Engineer: An arginine sits beside a proline in a loop of our target, a putative transcriptional regulator from Lactococcus. The target sequence is: MAENQLFYPRLEELIRLSKKSFNQVERDLGYPRNALHNYKNGVEPSGIRLIELAHYFGVTPEYLLGISNDKKKNGTRIIFESLNDYHKKDLCIICQEWLLSSK

The starting design is a minibinder of 71 residues: MSKLQKKIKEMKSIVKNTDDVETLLRIRKELKEIWLTFSDPEYNPDTEEDKNANLIALTMEAIEHRLEELQ

Modelled complex:
């Protein structure tokens, strides 16, 4: 259980849902032939390839790595929930001021 | 083993044994130039060219990992 085993299954599902072949996705991204197929055999993607794949399918890198079950980044919520209570209140005030100014 | 396959395996060996970023970048460019010359059917995994493409893909992934470690 030390290795993340969700990357390839999630990649395979995204490719299947896109209705493209592995080779077509490889061509769309400019990857050498079989680059994506090799991930089935436990090859780990580089960080740049992970980001490119996430962007291509419209999901987060965290989703592809199995760290999150959320395909889309809810960046505003994630940022808010990571704040301590003081900063949460401060952010709410900032947002309210913006709304009242009608900018 | 084909002349091309031997060349690719030599490049893979260099990638495994070097800490020189410029050598890694040169090999990445050379491998890309090689696979861009392939003219076989895209979906035929049993050909010698597809086996070379697989080896190139593995080597290029290794290069990207090495570059991340060195930079």
């Amino acid at each position: 259980m030390a290795e993340n085993q969700l990357f390839y299954p999630r990649l395979e599902e995204l490719i299947r849902l896109s209705k493209k072949s592995f080779n077509q996705v490889e061509r769309d991204l400019g990857y050498p032939r079989n680059a994506l197929h090799n991930y089935k055999n436990g090859v780990e993607p580089s960080g740049i390839r992970l980001i490119e794949l996430a962007h291509y399918f419209g999901v987060t890198p965290e989703y592809l790595l199995g760290i999150s079950n959320d395909k889309k980044k809810n960046g505003t919520r994630i940022i808010f929930e990571s704040l301590n209570d003081y900063h949460k209140k401060d952010l709410c005030i900032i947002c309210q001021e913006w709304l009242l100014s009608s900018k | 083993m084909s002349k091309l396959q031997k060349k690719i395996k030599e490049m893979k060996s260099i990638v495994k044994n070097t800490d020189d970023v410029e050598t890694l970048l040169r090999i990445r460019k050379e491998l890309k130039e090689i696979w861009l010359t392939f003219s076989d059917p895209e979906y035929n995994p049993d050909t010698e060219e597809d086996k070379n493409a697989n080896l190139i893909a593995l080597t290029m992934e290794a290069i990207e990992h090495r570059l991340e470690e060195l930079q």

How do they meet?

Analyst: Mostly through the binder's third helix, which runs from that arginine, target R33, to the target's S46 and R49. Every structure and outcome here is a computed prediction, and none is an experimental measurement.

Engineer: The first step is E to L at position 64, in that helix. What happens?

Analyst: It is predicted to bind better and becomes the current lead. The glutamate rested only against target S46, while leucine also reaches I48 and R49. A hydrophobic side chain probably suits the isoleucine and the arginine's carbon stem.

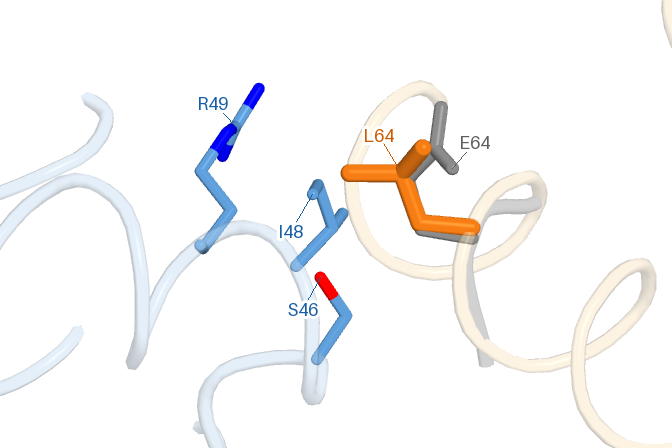
E to L at position 64 beside target S46, I48 and R49, with the old side chain gray, the new one orange and target residues blue. Each close-up shows one of several predicted models, with close polar atoms joined by dashes; a bond that most other predictions lack is treated as absent in the text.

Engineer: What about E to F at position 61, one turn back?

Analyst: That is expected to reduce affinity sharply. The glutamate hydrogen-bonds to target Y39 and S46, lies against V43 and P45, and forms a salt bridge with R49. Phenylalanine cannot supply those polar bonds, which may be why the variant has no reliable placement.

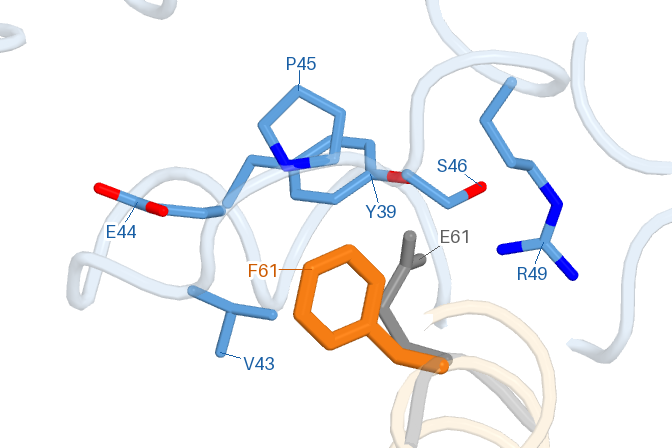
E to F at position 61, overlaid on the earlier pose near target Y39, S46 and R49.

Engineer: And N to E at position 44, in the loop before the third helix?

Analyst: It is predicted to bind far worse. The asparagine has no lasting target contact and the variant's pose is uncertain, so the contacts don't explain this.

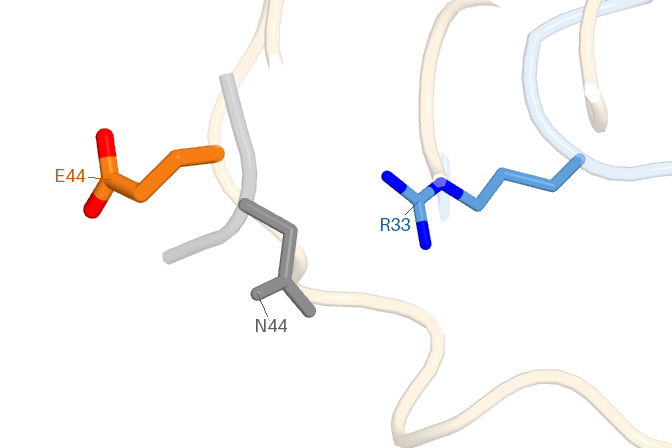
N to E at position 44, overlaid on the earlier pose near target R33.

Engineer: How does D to Y at position 50 fare, early in the third helix?

Analyst: The mutation is predicted to be very harmful. Aspartate pairs with the charge of target R33 and hydrogen-bonds to N34. No dependable pose emerges with tyrosine, which is neutral and presumably forfeits the salt bridge.

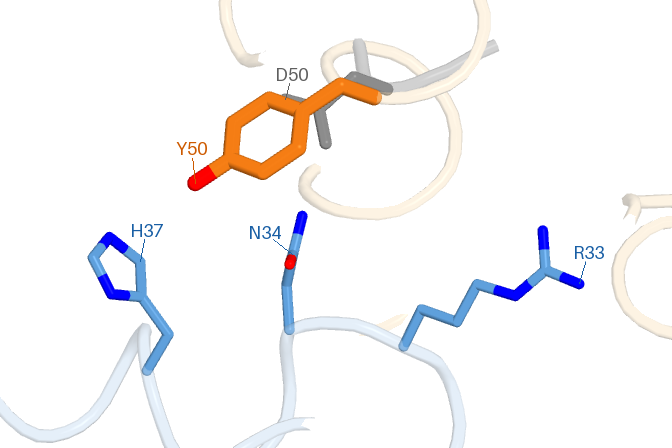
D to Y at position 50, with target R33, N34 and H37.

Engineer: A turn further along, what does A to Q at position 53 do?

Analyst: This variant is expected to be a weaker binder. Alanine nestles against target R33, where a longer side chain may not fit, though the glutamine can't be placed with confidence.

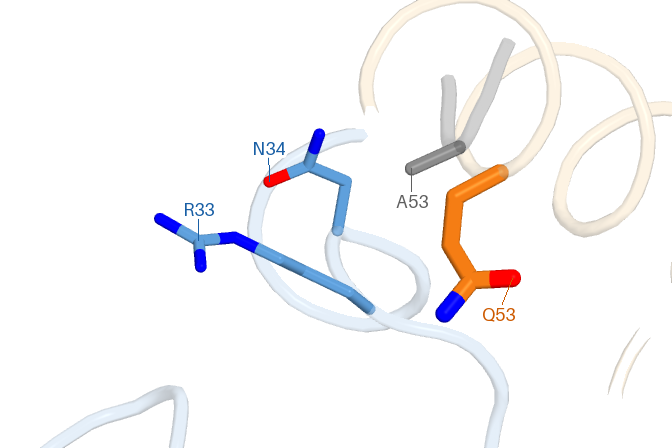
A to Q at position 53, with target R33 and N34.

Engineer: What comes of L to I at position 64?

Analyst: It is predicted to bind worse, so leucine stays. Isoleucine's contacts are uncertain, but it branches nearer the backbone, which may suit the helix less well or spoil the fit that leucine has against target S46, I48 and R49.

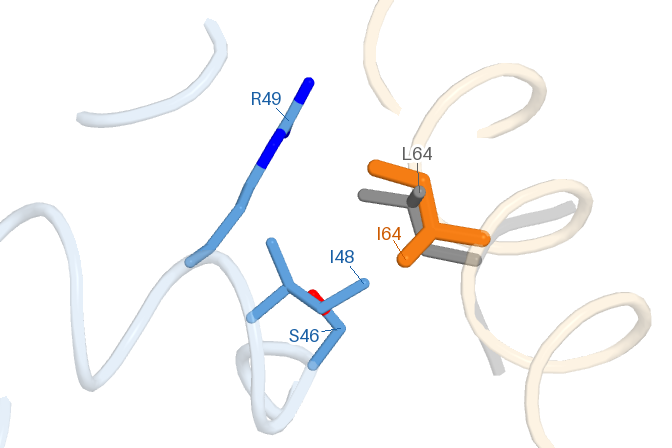
L to I at position 64, with target S46, I48 and R49.

Engineer: This step pairs K to Y at position 12, in the first helix, with W to D at position 35, in the second. The result?

Analyst: Together they are expected to enhance affinity, and both enter the current lead. Position 12 has no steady target contact either way. Tryptophan lay against target Y31 and P32, whereas aspartate keeps P32 and hydrogen-bonds to the R33 backbone. Binder L58 loses touch with target N38. The new bond is a plausible cause, but neither mutation appears alone.

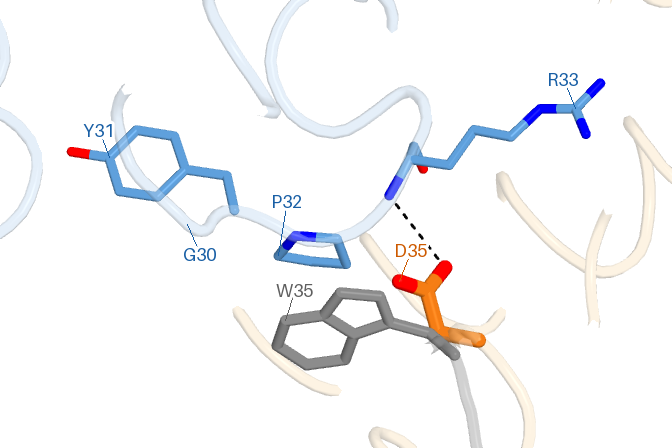
W to D at position 35, with target G30, Y31, P32 and R33.

Engineer: What about D to Q at position 50 with H to N at position 65, toward opposite ends of the third helix?

Analyst: That pair is predicted to bind much worse. Glutamine lacks the charge that aspartate offers target R33, and asparagine may not reproduce histidine's contacts with target E44 and S46, including a hydrogen bond to the E44 backbone. The pose is unresolved, and the blame can't be divided.

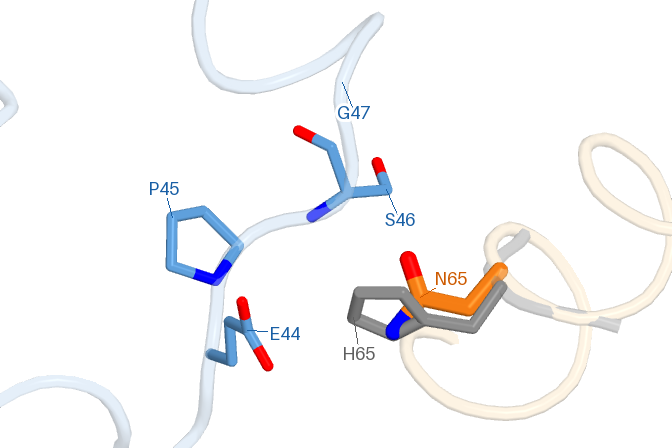
H to N at position 65, overlaid on the earlier pose near target E44, P45, S46 and G47.

Engineer: And N to S at position 54, in the same helix?

Analyst: It is expected to reduce affinity greatly. Asparagine hydrogen-bonds to target N34 and, through its backbone, to N38. Serine may be too short to reach N34, although there is no trustworthy pose to show it.

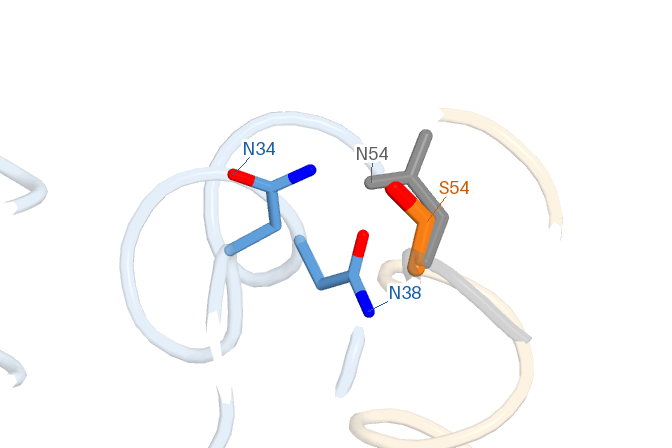
N to S at position 54, overlaid on the earlier pose near target N34 and N38.

Engineer: How does A to D at position 53 turn out?

Analyst: It is predicted to be strongly harmful. Although target R33 is adjacent, the added negative charge yields no convincing complex. Since glutamine also loses here, I infer that this spot needs a small residue.

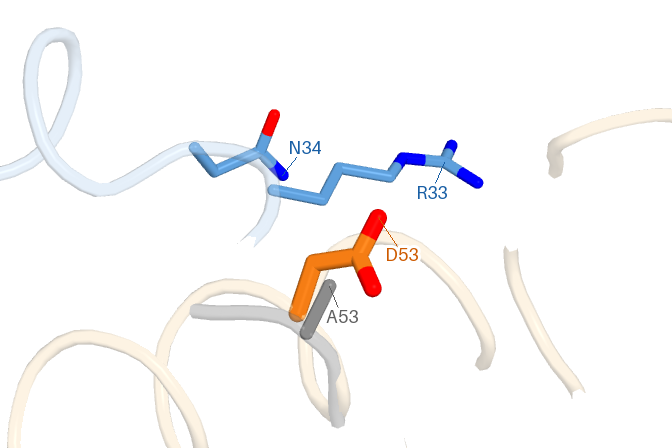
A to D at position 53, overlaid on the earlier pose near target R33 and N34.

Engineer: What does L to F at position 64 give?

Analyst: A design expected to be a much weaker binder. Its placement is unclear, but the rigid ring may be too bulky for leucine's spot against target S46, I48 and R49. Taken with isoleucine, this suggests that shape matters as well as hydrophobicity.

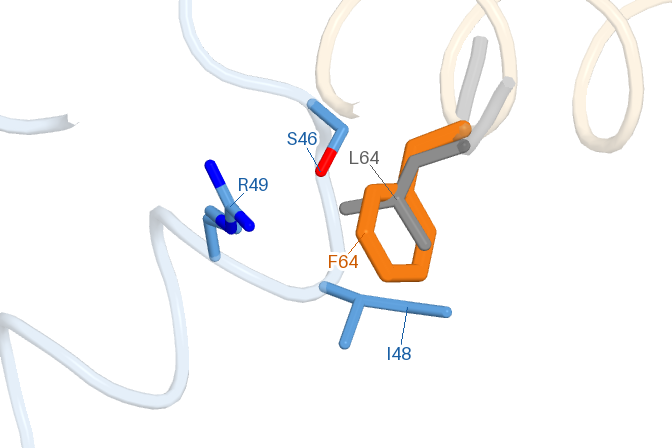
L to F at position 64, with target S46, I48 and R49.

Engineer: In the binder's loop, what about Y to Q at position 43?

Analyst: That is predicted to bind worse. In the current lead, the tyrosine leans on target N34 and H37, while glutamine holds no steady contact. Binder L58 regains target N38, apparently without making up for the ring.

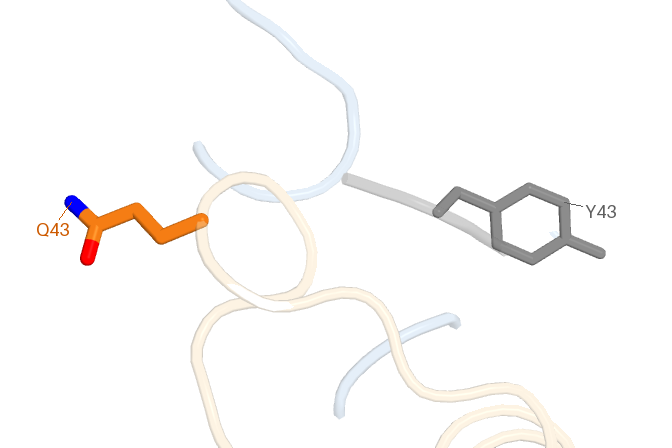
Y to Q at position 43, with the old binder overlaid on the new pose and no target residue near enough to draw.

Engineer: And D to N at position 35?

Analyst: Affinity is expected to fall steeply. Aspartate touches target P32 and bonds to the R33 backbone, while the asparagine variant has no reliable pose. The two are nearly the same size, so the charge probably matters, perhaps by strengthening that bond next to an arginine.

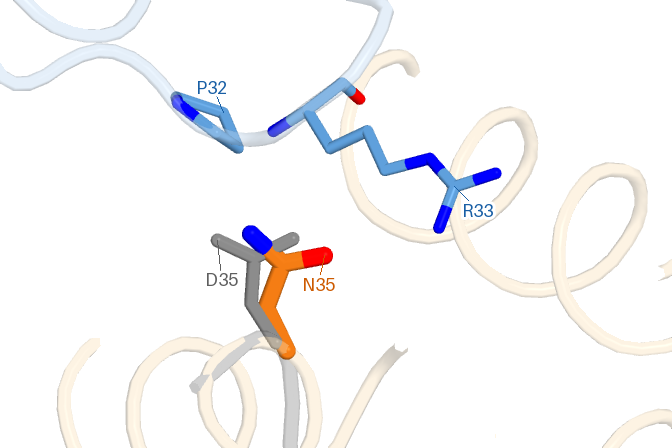
D to N at position 35, overlaid on the earlier pose near target P32 and R33.

Engineer: What happens with E to M at position 49, near the start of the third helix?

Analyst: It is predicted to bind far worse. The glutamate forms a salt bridge with target R33 in the current lead. Methionine can't, which is a likely reason, though its own contacts remain unknown.

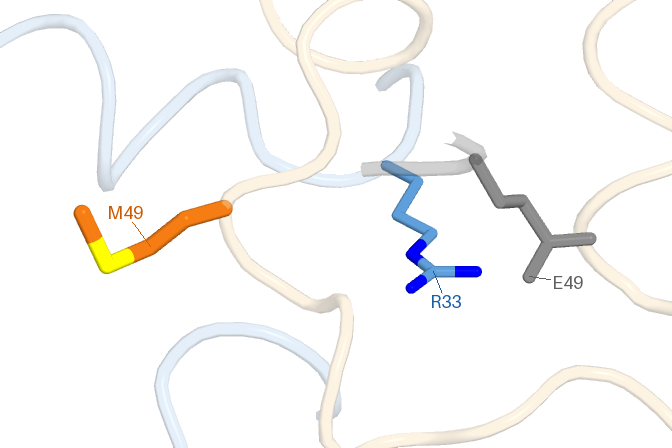
E to M at position 49, overlaid on the earlier pose near target R33.

Engineer: This step combines D to W at position 35 and L to E at position 64. How does it compare?

Analyst: It is expected to be a far weaker binder than the current lead. Tryptophan returns to target Y31 and P32 without the R33 backbone bond, and glutamate only grazes target S46 and I48. The two effects can't be separated, but binder Y12 is still present and evidently doesn't sustain the gains alone.

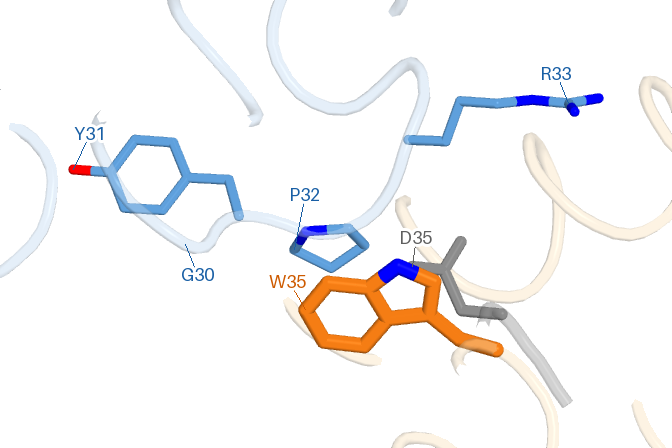
D to W at position 35, with target G30, Y31, P32 and R33.

Engineer: And E to M at position 61?

Analyst: That is predicted to be highly harmful. Methionine is close to glutamate in length but can't replace its bonds to target Y39, S46 and R49, and no clear pose emerges. With phenylalanine also losing, the carboxylate looks like the requirement.

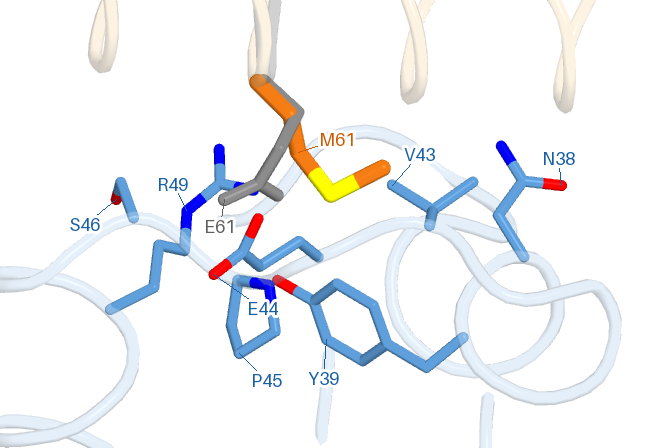
E to M at position 61, overlaid on the earlier pose near target Y39, S46 and R49.

Engineer: Next door, what does M to D at position 60 do?

Analyst: It is predicted to be helpful and is carried forward. Aspartate keeps methionine's contact with target P32 and adds a salt bridge to R49. That seems to outweigh two possible costs: binder A57 loses target P32, and binder R28 now lies near the like charge of target R49.

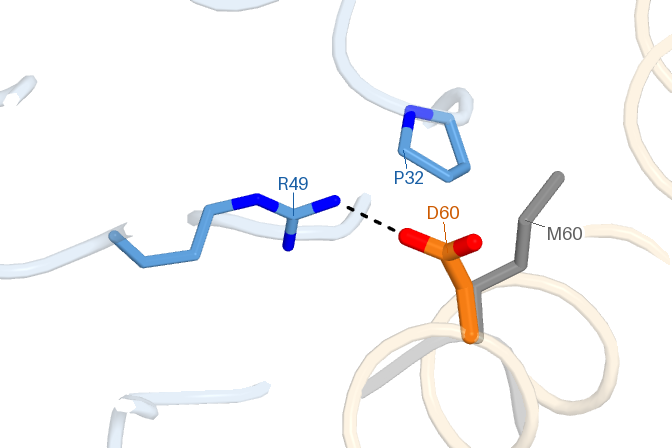
M to D at position 60, with target P32 and R49.

Engineer: What about P to S at position 41, in the binder's loop?

Analyst: It is expected to enhance affinity and joins the current lead. The backbone hydrogen bond at this position switches from target N23 to R33. Binder D50 gains hydrogen bonds to target N34, while binder E49 loses its salt bridge to target R33. Removing proline's constraint may let the loop settle differently around that arginine.

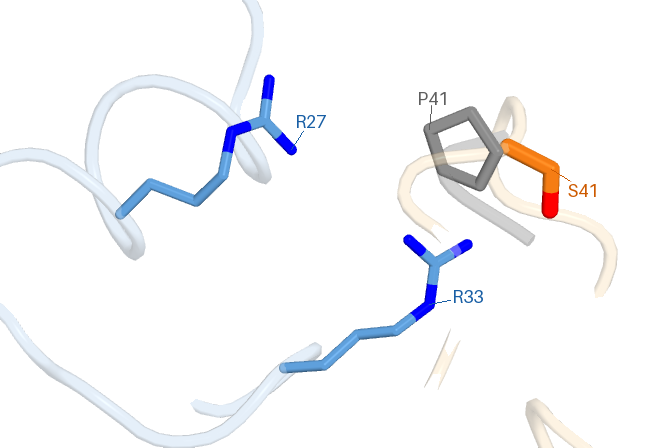
P to S at position 41, with target R27 and R33.

Engineer: Which design comes out best overall?

Analyst: This one, which is predicted to bind far better than the start. It carries K to Y at position 12, W to D at position 35, P to S at position 41, M to D at position 60 and E to L at position 64. Its sequence is: MSKLQKKIKEMYSIVKNTDDVETLLRIRKELKEIDLTFSDSEYNPDTEEDKNANLIALTDEAILHRLEELQ

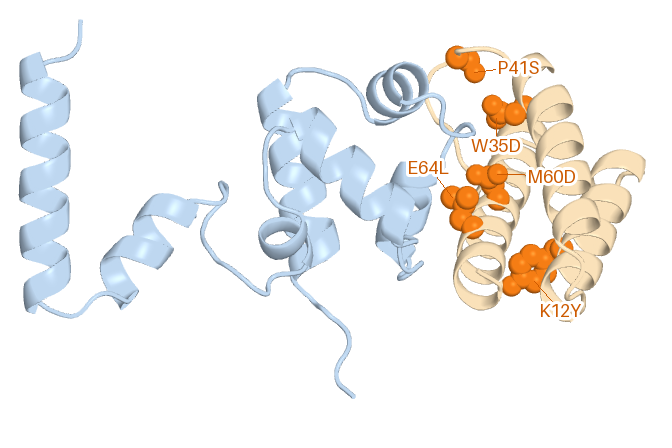
The final complex, with the target pale blue, the binder pale orange and side chains that differ from the start as orange spheres.

Engineer: So what does this target want from a binder?

Analyst: The predictions favor acidic side chains around two target arginines. At target R33, binder D50 meets the charge and D35 bonds to the backbone. At target R49, binder D60 and E61 form salt bridges, with E61 also bonding to target Y39 and S46. Elsewhere on the binder, they favor leucine at 64, a small alanine at 53, asparagine at 54 for hydrogen bonding, a tyrosine ring at 43, and serine over proline at 41.

They disfavor neutral replacements for the binder's acids at 35, 50 and 61, and methionine at 49, although the E49 salt bridge is absent from the final model. Isoleucine and phenylalanine are both predicted to be poorer than leucine at 64. Negative charge also has to be well placed, since acids at binder positions 44, 53 and 64 are all expected to weaken binding.